User: What chemical problem does a binder face on the dynein 8 kDa light chain, flagellar outer arm-like, from Megalobrama amblycephala?

Advisor: Its helices mix greasy side chains with polar and charged ones. A binder must cover the former while giving the latter partners to replace the water they lose. All structures and binding effects here are inferred by computation, not observed.

User: Here are the sequences.

Target: MAYTAGCLILTVLFGTGAYGSTSVMLRTAFDIHQSDMSDEMQHEALQVTLLAVNMYKEDNDIARYIKMQYERRHWGTWACIIGSSGYCVSPKAYSYIDFSVGDKKITLFRSS

Starting 84-residue minibinder: MSKKLSAEERNRRYREDFQAGLTQIALMMQAGADKDVLLKLLISKLKEVRKALKQLGPDEKEDRKEFENFAEDYKDIINFLRRQ

Predicted complex (target, then binder):
Amino acid sequence: MAYTAGCLILTVLFGTGAYGSTSVMLRTAFDIHQSDMSDEMQHEALQVTLLAVNMYKEDNDIARYIKMQYERRHWGTWACIIGSSGYCVSPKAYSYIDFSVGDKKITLFRSS
Amino acid sequence: MSKKLSAEERNRRYREDFQAGLTQIALMMQAGADKDVLLKLLISKLKEVRKALKQLGPDEKEDRKEFENFAEDYKDIINFLRRQ
């Protein structure tokens, strides 16, 4: 399967407090390496991860948040792995994504 | 027939708005936005999600689950910030 790396620039246009506050443009690099998820689920993974990395510092807390969000939203038991160590998994169909957000390499999948 | 948005189009617009709101909050947190400013925006967004839930018909069960998940998303962030 061919896979194209990408970079997404997210722009926040809403102000805080008074209308017309300056938006803050922050660049967060996203790269989807491999996935059999729908486009909507892939975008969900990126959004949930963006929240997680801004709420938590430790990889274990980040992974826990992502796993917990997917188990609330989707059927089954989910697993989330952050880091570059070796692993081998057998995901359920249409529920696997391997991606990066910033400097974090993340694998998220439904195990059952 | 009068022109009006289909329920599918209305619900798609809501989904996009709620997703954009979560992205906005995440980027503001990354930029170091004040906690009280974030909470006010989050509470306002949660009210919008709940209002959209009231507009759903009884046969829009999948959209209801999706919007309920958005409500939980906003509540989770509110609870996180209040614990900080």

What do the binder mutations Ala26Tyr and Leu27Lys do?

Advisor: The modelled interaction gets weaker. Both sit in helix 1, where they add an aromatic ring and a charge. Neither the start nor this variant has a reliable placement on the target, so contacts cannot say why. The start remains the current lead.

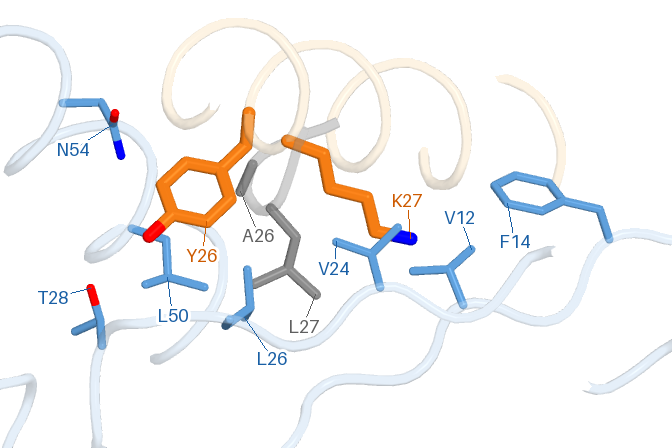
Ala26Tyr and Leu27Lys with target Leu26, Leu50 and Asn54, showing old side chains in gray, new ones in orange and target residues in blue. Each close-up shows one of several predicted models, with close polar atoms joined by dashes; the text follows the consensus of the predictions, so the two can differ.

User: What about Gln24Trp with Met29Gly, also in helix 1?

Advisor: This pair weakens the modelled interaction and is dropped. Glycine tends to loosen helices and tryptophan needs room, but with the pose unresolved, either explanation is a guess.

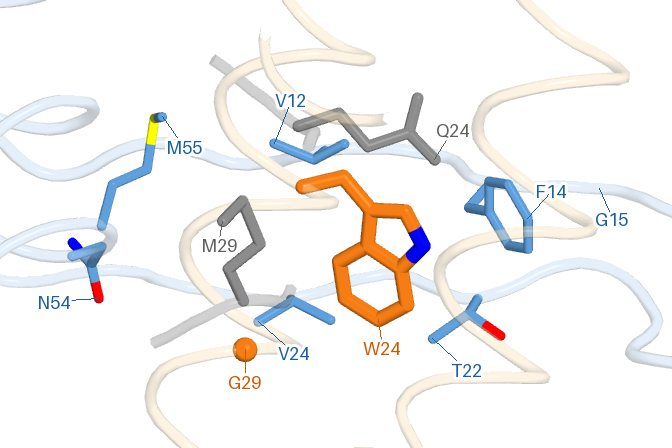
Gln24Trp and Met29Gly with target Val12, Asn54 and Met55.

User: Suppose Leu27Lys is paired with Glu72Tyr in helix 3?

Advisor: The modelled interaction is again weaker than the start's, with no dependable pose. Lys27 recurs, but it has not been tried alone and cannot take the blame.

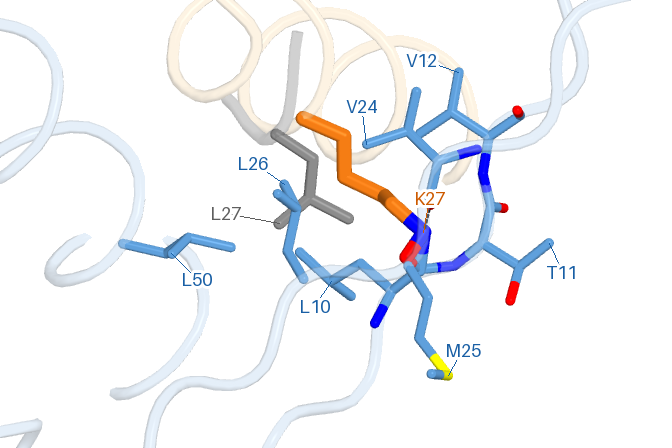
Leu27Lys with target Val12, Leu26 and Leu50.

User: And Gln30Phe alone?

Advisor: The modelled interaction is essentially unchanged. Trading a helix 1 amide for an aromatic ring leaves the placement uncertain, and Gln30 stays.

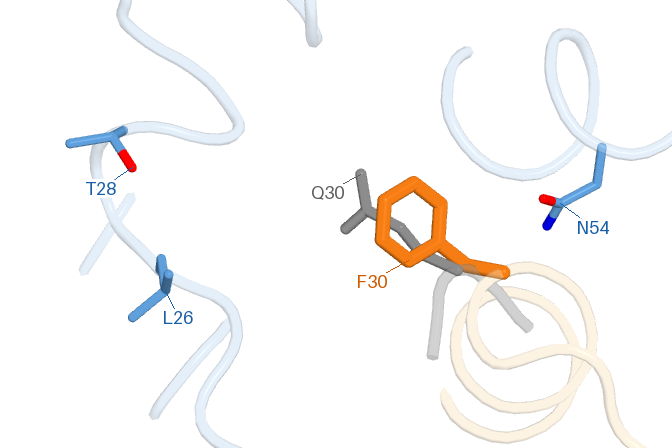
Gln30Phe with target Leu26, Thr28 and Asn54.

User: How does Leu27Arg fare with Phe80Ile?

Advisor: It gives a weaker modelled interaction. Helix 1 gains a charge and helix 3 loses a ring, but no trustworthy contacts show which matters.

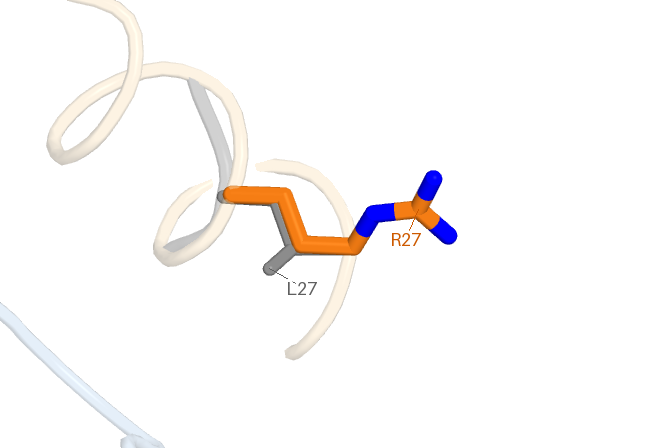
Leu27Arg, with no target residue close enough to draw.

User: What happens with Gln24Val and Asn69Glu?

Advisor: The modelled interaction weakens. Branched valine is a modest helix former, which might trouble helix 1, while glutamate adds a charge to helix 3. The pose is too uncertain to judge either.

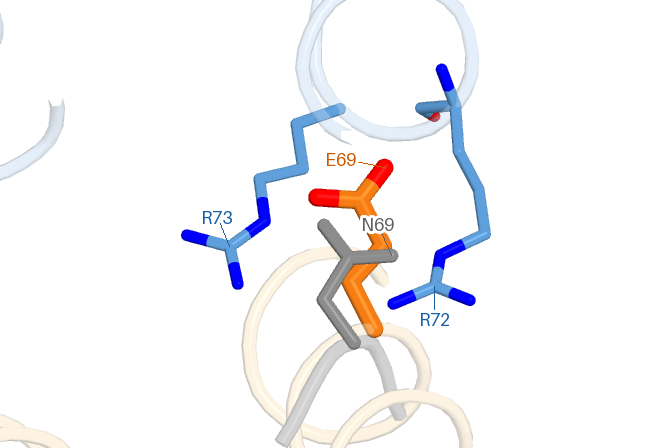
Asn69Glu with target Arg72 and Arg73.

User: Does Val37Glu in helix 2 matter?

Advisor: It leaves the modelled interaction about level. The new acid brings no defined pose and is not kept.

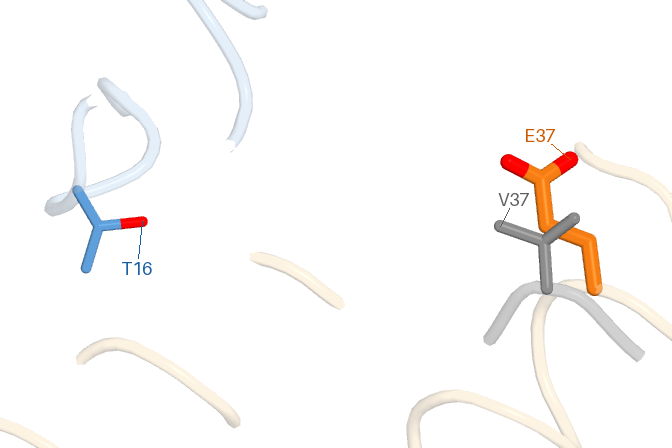
Val37Glu with target Thr16.

User: And Gln24Arg together with Met29Ala?

Advisor: A weaker modelled interaction results, still without a settled pose. Alanine suits helices well, so any cost at 29 would more likely reflect lost bulk, though the arginine could equally be responsible.

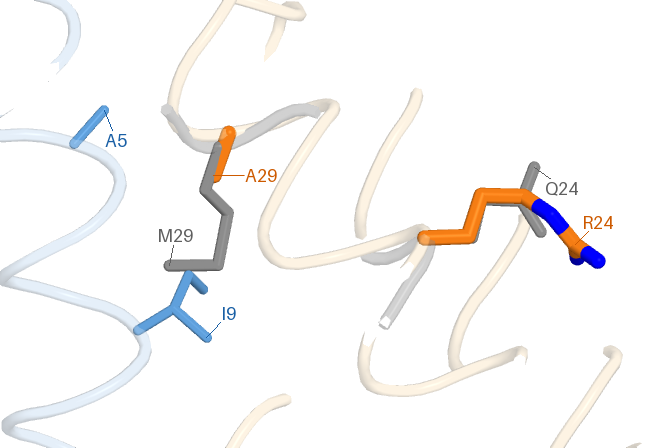
Gln24Arg and Met29Ala with target Ala5 and Ile9.

User: What does Ala31Lys do?

Advisor: The modelled interaction gets weaker. A long, charged side chain apparently suits this helix 1 position less than a methyl group, though no reliable contacts explain it.

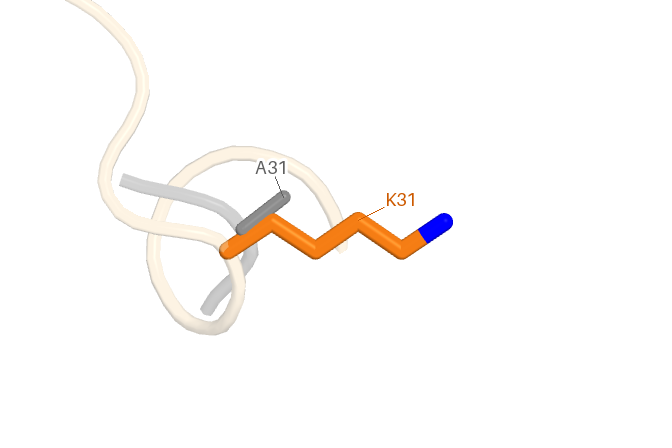
Ala31Lys, with no target residue within drawing range.

User: How about Met29Lys alone?

Advisor: That weakens the modelled interaction too. Lysine is similarly long and flexible but charged, which suggests that methionine's nonpolar character matters. The placement remains unclear.

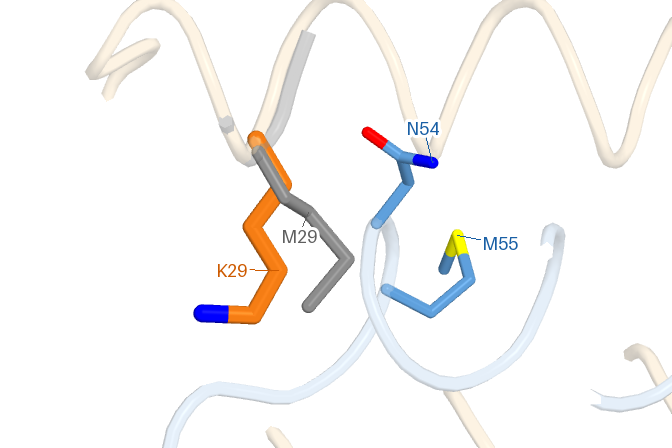
Met29Lys with target Asn54 and Met55.

User: And Arg15Lys in helix 1?

Advisor: The modelled interaction holds about steady. The positive charge is preserved, the pose stays unresolved, and the start is still the current lead.

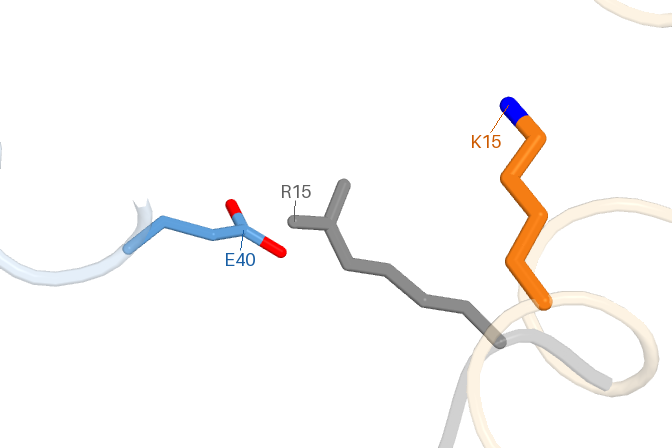
Arg15Lys with target Glu40.

User: What comes of Ile77Val in helix 3?

Advisor: The modelled interaction gets stronger, and this becomes the current lead. A credible pose appears, with Val77 grazing target Leu51 and Met55, and binder Met29 resting against target Asn54 and Met55. Valine is one carbon smaller and may let the helix settle against that greasy patch, although such light contact hardly explains the gain by itself.

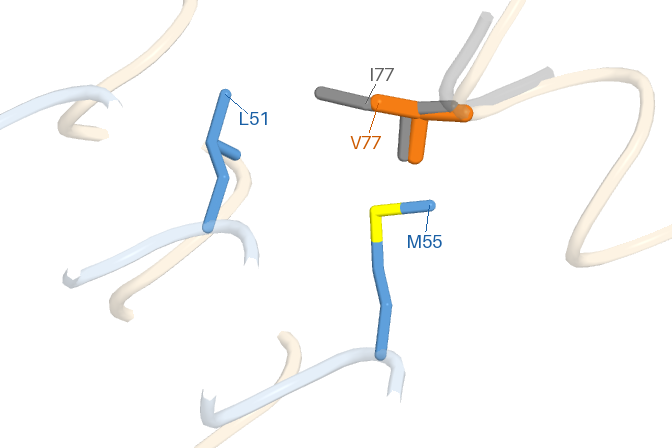
Ile77Val with target Leu51 and Met55.

User: On that background, what does Met29Pro do?

Advisor: It makes the modelled interaction much weaker. Methionine's packing against target Asn54 and Met55 is lost, along with any reliable pose. Proline lacks the backbone NH needed within a helix, so it probably distorts helix 1 as well as removing a long nonpolar side chain. The current lead keeps Met29.

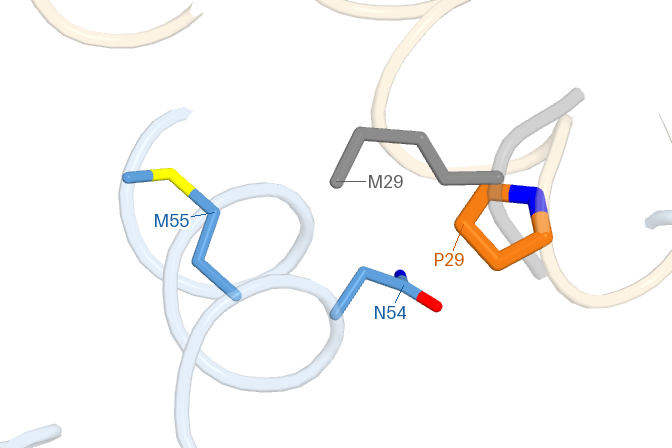
Met29Pro with target Asn54 and Met55.

User: What about Ser2Leu with Thr23Ile?

Advisor: Together they make the modelled interaction much stronger, and both enter the current lead. Loop position 2 has no lasting target contact before or after. In helix 1, Thr23 only brushes target Gln47 and Leu50, whereas Ile23 nestles against target Ile9 and Leu50. Binder Gln19 and Asp73 also gain hydrogen bonds to target Gln47, while binder Leu27 leaves target Leu26. Better hydrophobic packing at 23 is a plausible cause, but this round does not separate the mutations.

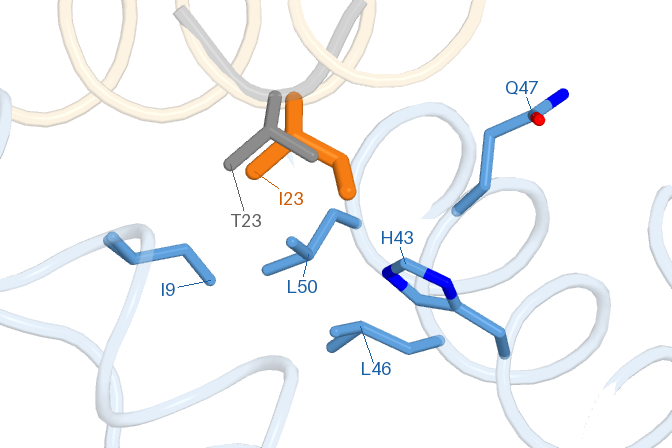
Thr23Ile with target Ile9, Gln47 and Leu50.

User: And Ile23Thr combined with Phe70Tyr?

Advisor: The modelled interaction becomes weaker, so Ile23 and Phe70 stay. Thr23 hydrogen-bonds to target Gln47 but gives up the packing on target Ile9 and Leu50. In helix 3, Tyr70 loses phenylalanine's faint contact with that glutamine, and binder Gln19 and Asp73 lose their hydrogen bonds to it.

New packing of binder Gln24 on target Leu10, and of binder Leu27 and Ala31 on target Leu26, apparently fails to compensate. This fits a nonpolar preference at 23, though the tyrosine may contribute.

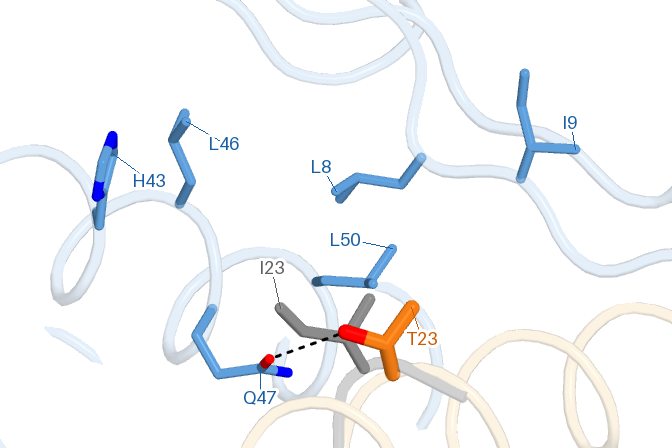
Ile23Thr with target Ile9, Gln47 and Leu50.

User: What do Gln19Ser and Gln24Ala do in helix 1?

Advisor: They strengthen the modelled interaction and are carried forward. Gln19 lies against target His43 and Gln47, hydrogen-bonding only to the latter. The shorter Ser19 bonds to both and packs against target Thr22. Ala24 just reaches target Val12, where glutamine has no steady contact.

The pose shifts, and binder Glu16 now packs on target Thr22 and hydrogen-bonds to its side chain and backbone. In exchange, binder Ile23 leaves target Ile9, and the backbones of binder Ala26 and Gln30 lose hydrogen bonds to target Asn54. Smaller side chains may permit this reseating, but neither mutation earns the credit alone.

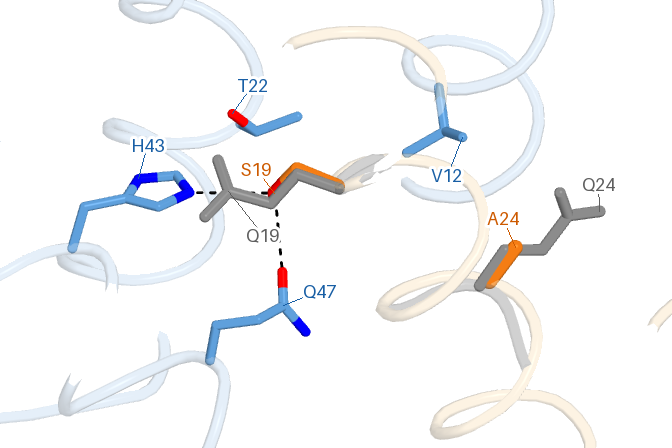
Gln19Ser and Gln24Ala with target Val12, Thr22, His43 and Gln47.

User: Which design comes out best overall?

Advisor: The one carrying Ser2Leu, Gln19Ser, Thr23Ile, Gln24Ala and Ile77Val. Its modelled interaction is far stronger than the start's, and its predicted interface is well defined.

Final sequence: MLKKLSAEERNRRYREDFSAGLIAIALMMQAGADKDVLLKLLISKLKEVRKALKQLGPDEKEDRKEFENFAEDYKDVINFLRRQ

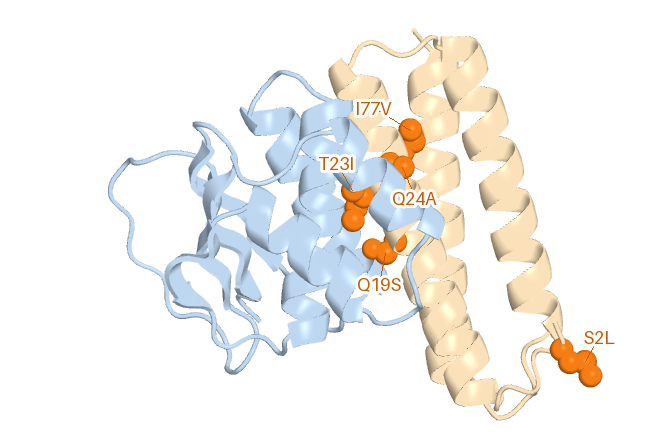
The whole complex, with the target pale blue, the binder pale orange and side chains that differ from the start as orange spheres.

User: So what does this target want from a binder?

Advisor: The predictions favor a nonpolar center built from helices 1 and 3. Binder Ile23 covers target Thr22, Leu26 and Leu50, with binder Ala26 also on Leu50. Binder Leu22 and the compact Val77 meet target Leu51, while binder Leu27, Met29 and Phe80 lie against target Leu8, Asn54 and Met55, respectively.

Around that center, they favor matched polar groups. Binder Glu16 hydrogen-bonds to target Thr22, the short Ser19 to target His43 and Gln47, Gln30 to target Asn54, Asp76 to target Tyr65, and Lys65 to the backbone of target Arg73. The binder's acidic Glu72 and Asp73 form salt bridges with target Arg72 and Arg73. Many of these roles rest on the pose alone, as does a possible repulsion between binder Glu66 and target Glu40.

The predictions disfavor proline or lysine at binder position 29, and lysine at 31. Paired mutations also argue, less firmly, against threonine at 23, positive charge at 27 and bulky side chains at 24.